# Reading the interface between a minibinder and a MarR family regulator

The starting design was a 65-residue minibinder with three helices, modelled against a DNA-binding MarR family transcriptional regulator from Chelatococcaceae.

Target sequence: MSTDGVTDGVADGDEPKLNLQSYLPYRMAVLSEVVAQGLARQHLNRFHIAIPEWRVLATLGAFSPLTAKAIGQHSRMHKTKVSRAVTALEARSLLRSEVSPHDRREINLWLSEEGQELYRQIVPLAHAYQAEIVAGIDPQDLETMTRTMEIIFQRADA

Starting binder sequence: QALTEEEVMEELRELVEEVGPKLRRNGGESIREAFMEMAEDELDNLDPSDANAVDSAFSIFEAFL

A model of the two together, with the target as the first chain:
Amino acid sequence: MSTDGVTDGVADGDEPKLNLQSYLPYRMAVLSEVVAQGLARQHLNRFHIAIPEWRVLATLGAFSPLTAKAIGQHSRMHKTKVSRAVTALEARSLLRSEVSPHDRREINLWLSEEGQELYRQIVPLAHAYQAEIVAGIDPQDLETMTRTMEIIFQRADA
Amino acid sequence: QALTEEEVMEELRELVEEVGPKLRRNGGESIREAFMEMAEDELDNLDPSDANAVDSAFSIFEAFL
């Protein structure tokens, strides 16, 4: 509603307090979480797949084989989230594994036959969800948003 | 080897401890206090067996790094 968030934390000499609702890194994290929770509610939950598990499945769907470390690097996921997701997927036989020929302490991971089938079922639902969340938005606004996000990404990744 | 719920909570607390001092250095004590208040509330209400809630907590805290 209001565009006045810029004036809340800095003006007038009072002790400033961070308004997290206007702090860009926090806003982006919350937006990402809200979007991901929508995917989970509409589609992932009925497959009994949590968000981090879906991210692991999707990463392996694109880049098999990977070690758990490489999954974290590709997906930019915290190592704890990767470890828990891999364990959950293994318990459901959705992954298969083999000791890495390059480092015997490391395990290469693939989607199992069951994991591949699950990935194949969820992919079109994820695409449909994306289409749903942007439906009705002016295409120019989406293009501007994408460009601005890329600029911010490059500045943060530097 | 699977991380226990207690190990997950310890990892989250360590992340909070990494963020707090960085925020103070970069934005002052008020910013650190706001973060710590939000983080404490998040951790107090977190169910570590809920993979989506854990994912959310990591993502939110990491945004401040």
């Amino acid at each position: 509603m209001s565009t006045d968030g810029v004036t809340d934390g800095v003006a007038d000499g009072d002790e400033p307090k961070l308004n997290l609702q206007s702090y860009l890194p926090y806003r982006m994290a919350v937006l990402s979480e809200v979007v991901a929770q929508g995917l989970a509610r509409q589609h992932l939950n009925r497959f009994h797949i949590a968000i981090p598990e879906w991210r692991v499945l999707a990463t392996l769907g694109a880049f098999s084989p990977l070690t758990a470390k490489a999954i974290g690097q590709h997906s930019r996921m915290h190592k704890t989230k990767v470890s828990r997701a891999v364990t959950a997927l293994e318990a459901r036989s959705l992954l298969r594994s083999e000791v890495s020929p390059h480092d015997r302490r490391e395990i290469n991971l693939w989607l199992s036959e069951e994991g591949q089938e699950l990935y194949r079922q969820i992919v079109p639902l994820a695409h449909a969800y994306q289409a749903e969340i942007v439906a009705g938005i002016d295409p120019q606004d989406l293009e501007t948003m994408t460009r601005t996000m890329e600029i911010i990404f490059q500045r943060a990744d530097a | 080897q699977a991380l226990t719920e207690e190990e997950v909570m310890e990892e989250l607390r360590e992340l909070v401890e990494e963020v707090g001092p960085k925020l103070r250095r970069n934005g002052g004590e008020s910013i650190r206090e706001a973060f710590m208040e939000m983080a404490e509330d998040e951790l107090d209400n977190l169910d570590p067996s809920d993979a989506n809630a854990v994912d959310s907590a990591f993502s939110i805290f990491e945004a401040f790094l």

Binder helix 3 ran from the target's Ala50, Ile51 and Pro52, past Arg55, Lys81 and His78, to a hydrophobic patch at Leu20, Tyr23 and Tyr26. Helix 2 also touched target Leu20, while the binder's N-terminal region lay against target Thr80, Arg84 and Thr87.

All structures and effects of edits described here were inferred from computer predictions, not measured. Each mutant was built on, and compared with, the best design so far, called the incumbent.

## Contacts around the binding face

Mutant F58L behaved as a compromised binder in the prediction. Binder Phe58 had packed against the target's His78, Thr80 and Lys81, whereas the leucine mutant could not be placed reliably. A smaller, branched side chain probably covered that surface less well than a flat ring.

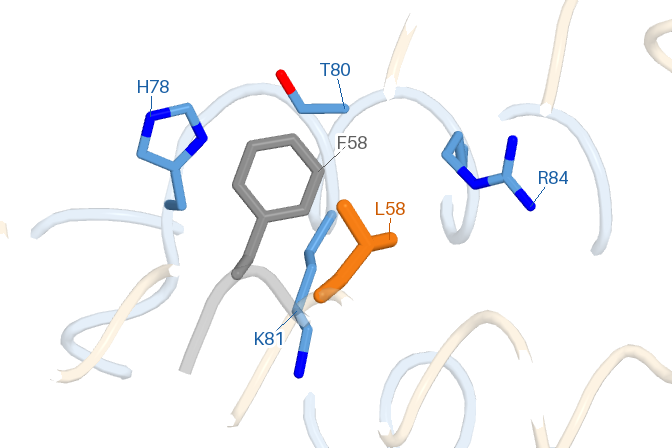
F58L is shown with target His78, Thr80, Lys81 and Arg84, with the old side chain in gray, the new in orange and target residues in blue. Throughout, dashed lines are the polar contacts of just the one model drawn; a bond that most other predictions lack is treated as absent in the text.

Q1H left the binder's predicted hold about as it was. Binder Gln1 had only grazed target Ser83, so there was little to lose, although the mutant's position on the target was uncertain.

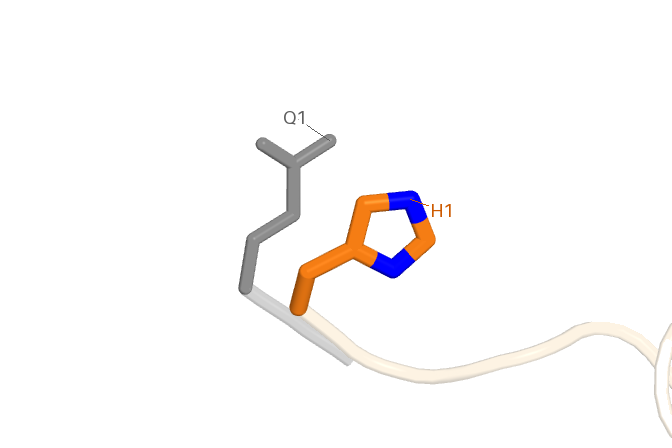
Q1H is shown, with no target residue near enough to draw.

S30G was expected to leave affinity intact. Binder Ser30 had hydrogen-bonded to the backbone of target Pro16, while glycine merely brushed Pro16, Lys17 and Leu18. The bond seemed dispensable.

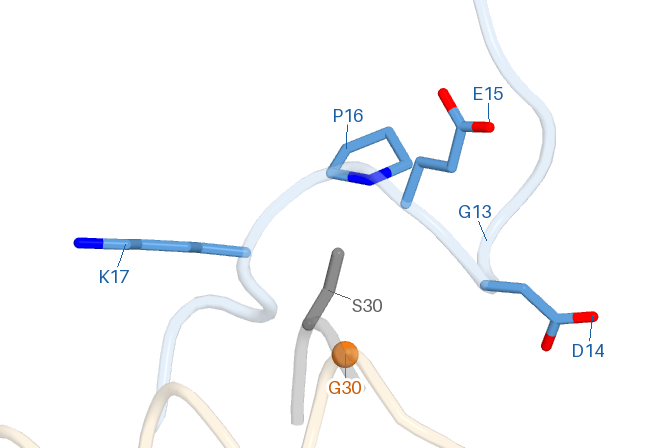
S30G is shown beside the target stretch from Gly13 to Lys17.

The double mutant M38L and S56H behaved, as modelled, much like the incumbent. Binder Leu38 kept methionine's contact with target Leu20 and added Tyr26, while His56 rested against target Glu33 as serine had. Neither edit was kept.

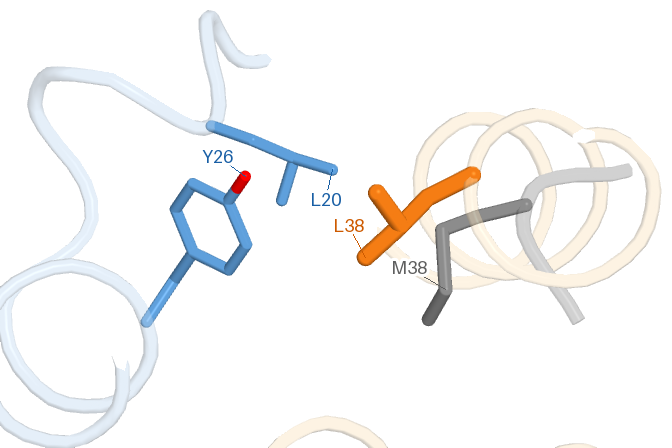
M38L is shown with target Leu20 and Tyr26.

## Along helix 3

F58H with F64P loosened the predicted hold. Binder Phe58 had rested on target His78, Thr80 and Lys81, and Phe64 on Leu20, Tyr23 and Tyr26, but the mutant had no dependable placement. Histidine is more polar than phenylalanine, and proline disrupts helices, so either could have been responsible.

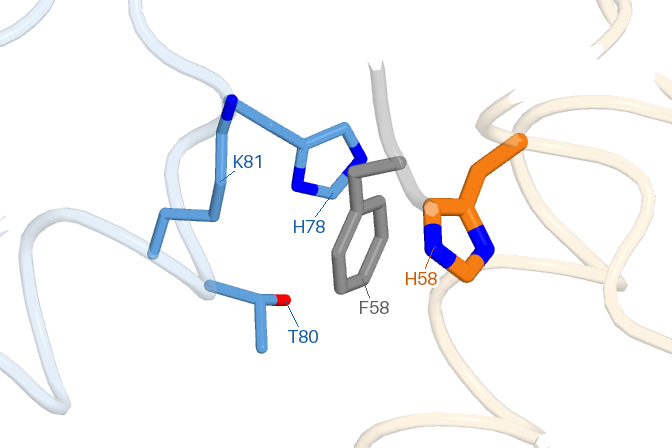
F58H is shown with target His78, Thr80 and Lys81, with the mutant laid onto the earlier design's pose.

N52F was expected to lower affinity. Binder Asn52 had packed against target Ala50 and Ile51 and hydrogen-bonded to the Ile51 backbone. Phenylalanine's side chain cannot make that bond, which may explain why no convincing complex emerged.

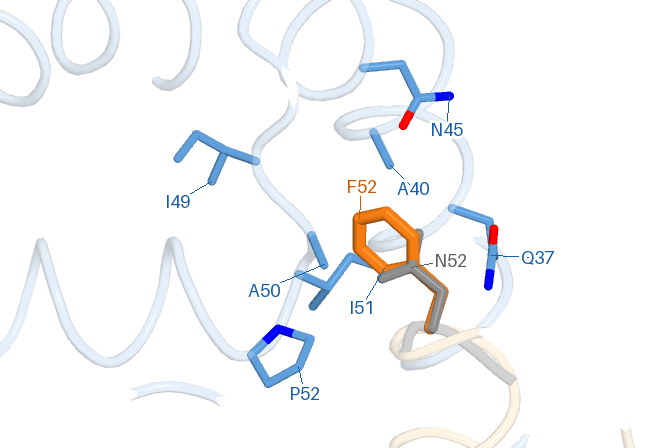
N52F is shown near target Ala50, Ile51 and Pro52, with the mutant laid onto the earlier design's pose.

Mutant F58L with F64Y was computed to be a poorer binder. It altered the same aromatic contacts, around target His78 and Tyr26, and its binding position was unresolved. Because F58L had already fared worse alone, the pair said little about tyrosine at binder position 64.

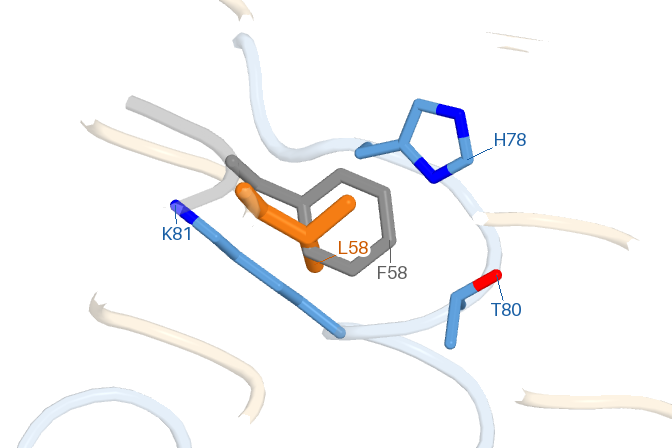
F58L is shown with target His78, Thr80 and Lys81.

S56N with F58W left the modelled grip looser. Binder Ser56 had touched target Glu33 and Phe58 the surface around Thr80, but the new contacts could not be established. Tryptophan may have fitted that surface less well than phenylalanine, though the asparagine could also have contributed.

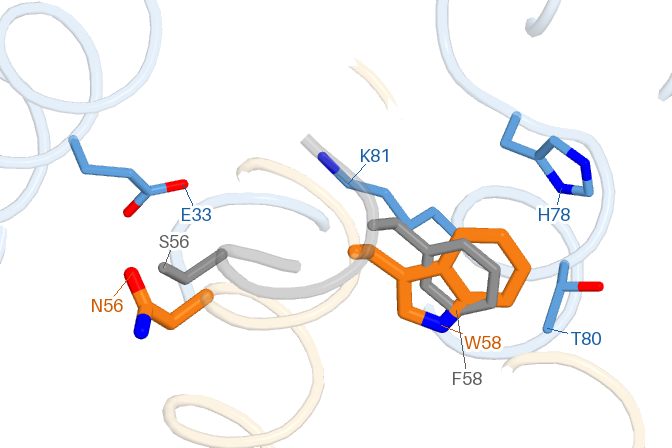
F58W and S56N are shown with target Glu33, His78, Thr80 and Lys81.

N52S with S56A was predicted to reduce affinity, and gave no trustworthy arrangement. Serine may have been too short to reproduce binder Asn52's bond to target Ile51, while alanine removed a hydroxyl beside target Glu33. Their effects could not be separated.

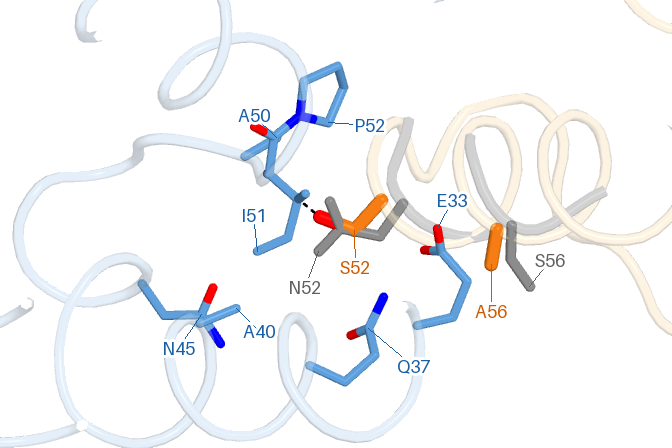
N52S and S56A are shown near target Glu33, Ala50, Ile51 and Pro52.

Mutant S59D behaved as an improved binder in the model and became the incumbent. Binder Ser59 had hydrogen-bonded to target Lys81, whereas aspartate formed salt bridges with both Lys81 and Arg55. This basic patch, already engaged by binder Asp55, apparently had room for more negative charge.

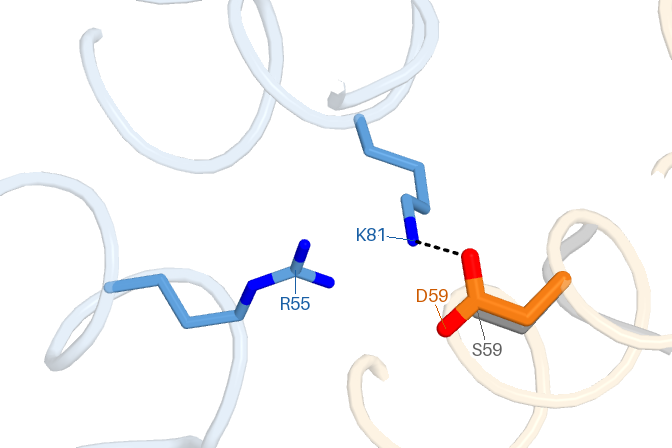
S59D is shown with target Arg55 and Lys81.

## The N-terminal region and helix 2

L3Y made the predicted hold much tighter and was carried forward. Binder Leu3 had packed only on target Thr80. Tyrosine spread across Thr80, Ser83 and Arg84, and its backbone hydrogen-bonded to Arg84. The broad ring probably seated this loop more firmly. Elsewhere, binder Ile31 gained contact with target Tyr23.

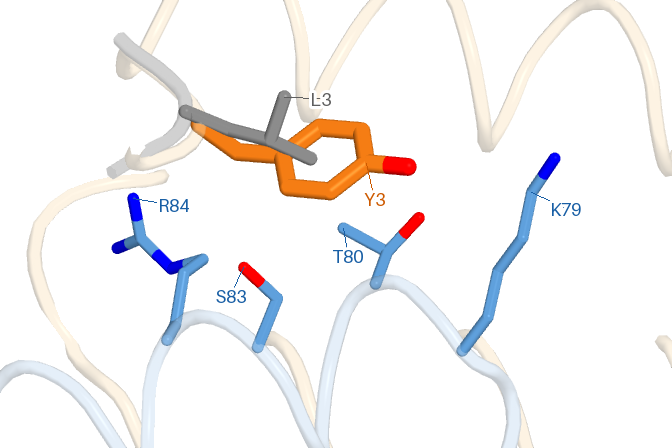
L3Y is shown with target Lys79, Thr80, Ser83 and Arg84.

D41E was expected to leave affinity unchanged and was not kept. Neither acid at binder position 41 made lasting contact with the target. Binder Asn52 picked up packing against target Ala50, without evident benefit.

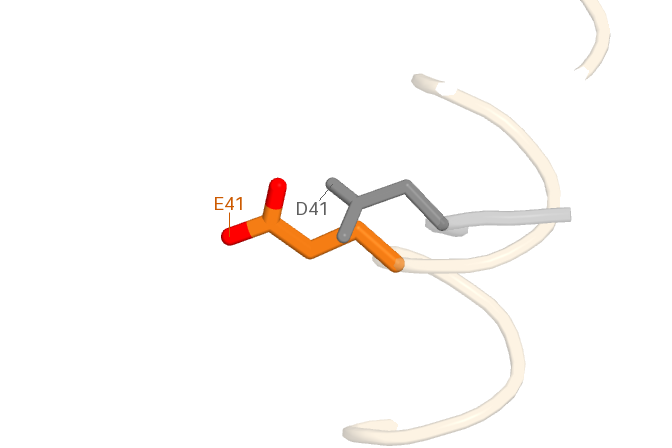
D41E is shown, with no target residue close enough to draw.

Mutant E5D was modelled as a stronger binder and replaced the incumbent. Binder Glu5 had scarcely reached target Arg84, but aspartate formed a salt bridge with it. The binder's Thr4 backbone also gained a hydrogen bond to Arg84, and binder Asn52 packed on target Ala50. Since the charge was unchanged, the shorter side chain presumably positioned it better.

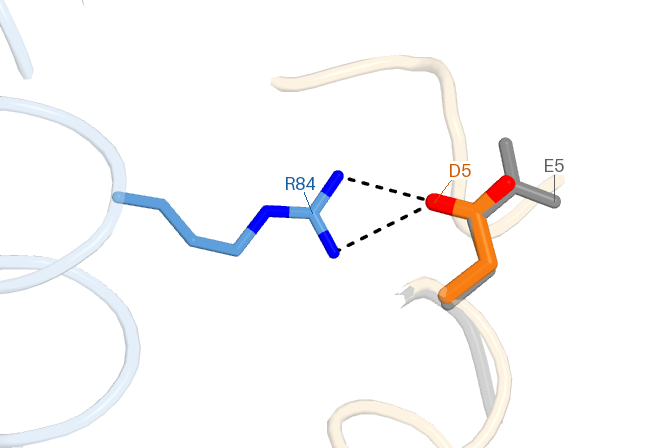
E5D is shown with target Arg84.

S30G with E42R tightened the computed hold, and both edits were kept. Glycine gave up binder Ser30's hydrogen bonds to the target backbone at Pro16 and Leu18. Binder Glu42 had made no sustained contact, whereas arginine formed a salt bridge with target Glu33. Binder Ile60 also gained packing on target Ala29. S30G had been neutral in an earlier design, which pointed toward the charge reversal, but E42R was never tested alone.

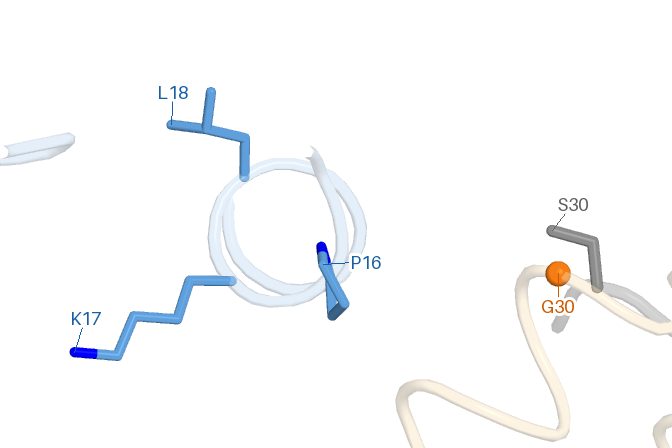
S30G is shown with target Pro16, Lys17 and Leu18.

D41E, made on this newer incumbent, was again expected to leave affinity intact and was not adopted. Binder position 41 still had no persistent partner on the target, whichever acid it carried.

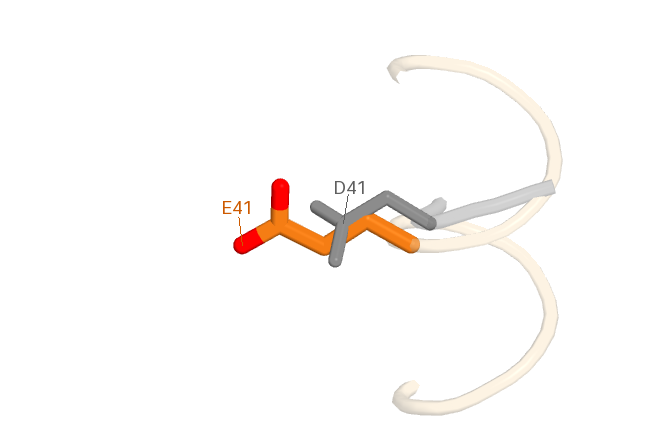
D41E is shown without any target residue in drawing range.

Mutant Y3F behaved as the incumbent's equal in the prediction, so tyrosine stayed. Phenylalanine preserved the packing on target Thr80, Ser83 and Arg84 and the backbone bond to Arg84, and binder Ala2 gained contact with that arginine. This suggested that the ring mattered and the hydroxyl did not.

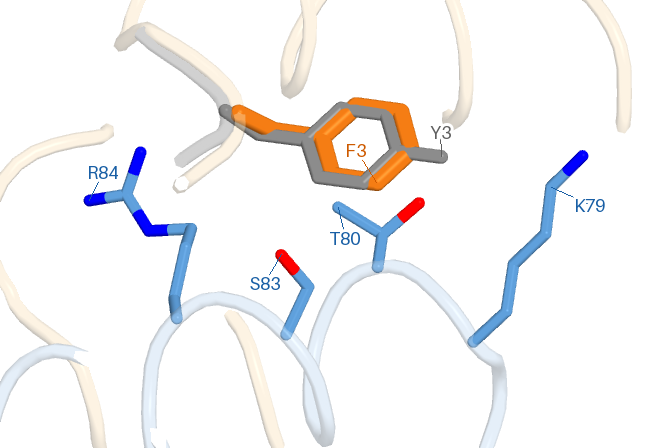
Y3F is shown with target Lys79, Thr80, Ser83 and Arg84.

## The interface as a whole

The best design carried L3Y, E5D, S30G, E42R and S59D. It was predicted to bind far better than the starting design, with a confidently modelled interface.

Final binder sequence: QAYTDEEVMEELRELVEEVGPKLRRNGGEGIREAFMEMAEDRLDNLDPSDANAVDSAFDIFEAFL

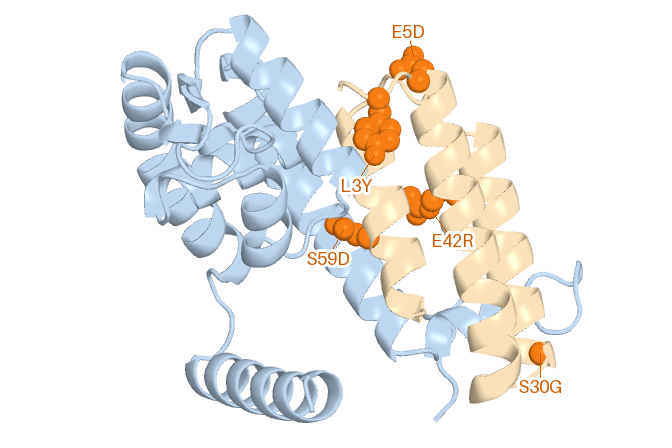
The final complex is shown with the target in pale blue, the binder in pale orange and side chains that differ from the start as orange spheres.

The predictions favored aromatic rings on the target surface around Thr80: tyrosine or phenylalanine at binder position 3, and phenylalanine at 58. They also favored complementary charges, with aspartate at binder position 5 facing target Arg84, and at 59 joining binder Asp55 against target Arg55 and Lys81. Arginine at binder position 42, opposite target Glu33, probably helped too.

Binder Asn52 appeared worth preserving for its bond to the target's Ile51 backbone. Binder Phe64 covered the target's Leu20, Tyr23 and Tyr26 patch, although its contribution was never isolated. The edits at binder positions 1, 30 and 41 made little difference alone. The predictions argued against leucine at binder position 58 and phenylalanine at 52, and, less certainly because those edits came in pairs, against the other replacements tried at 52, 58 and 64.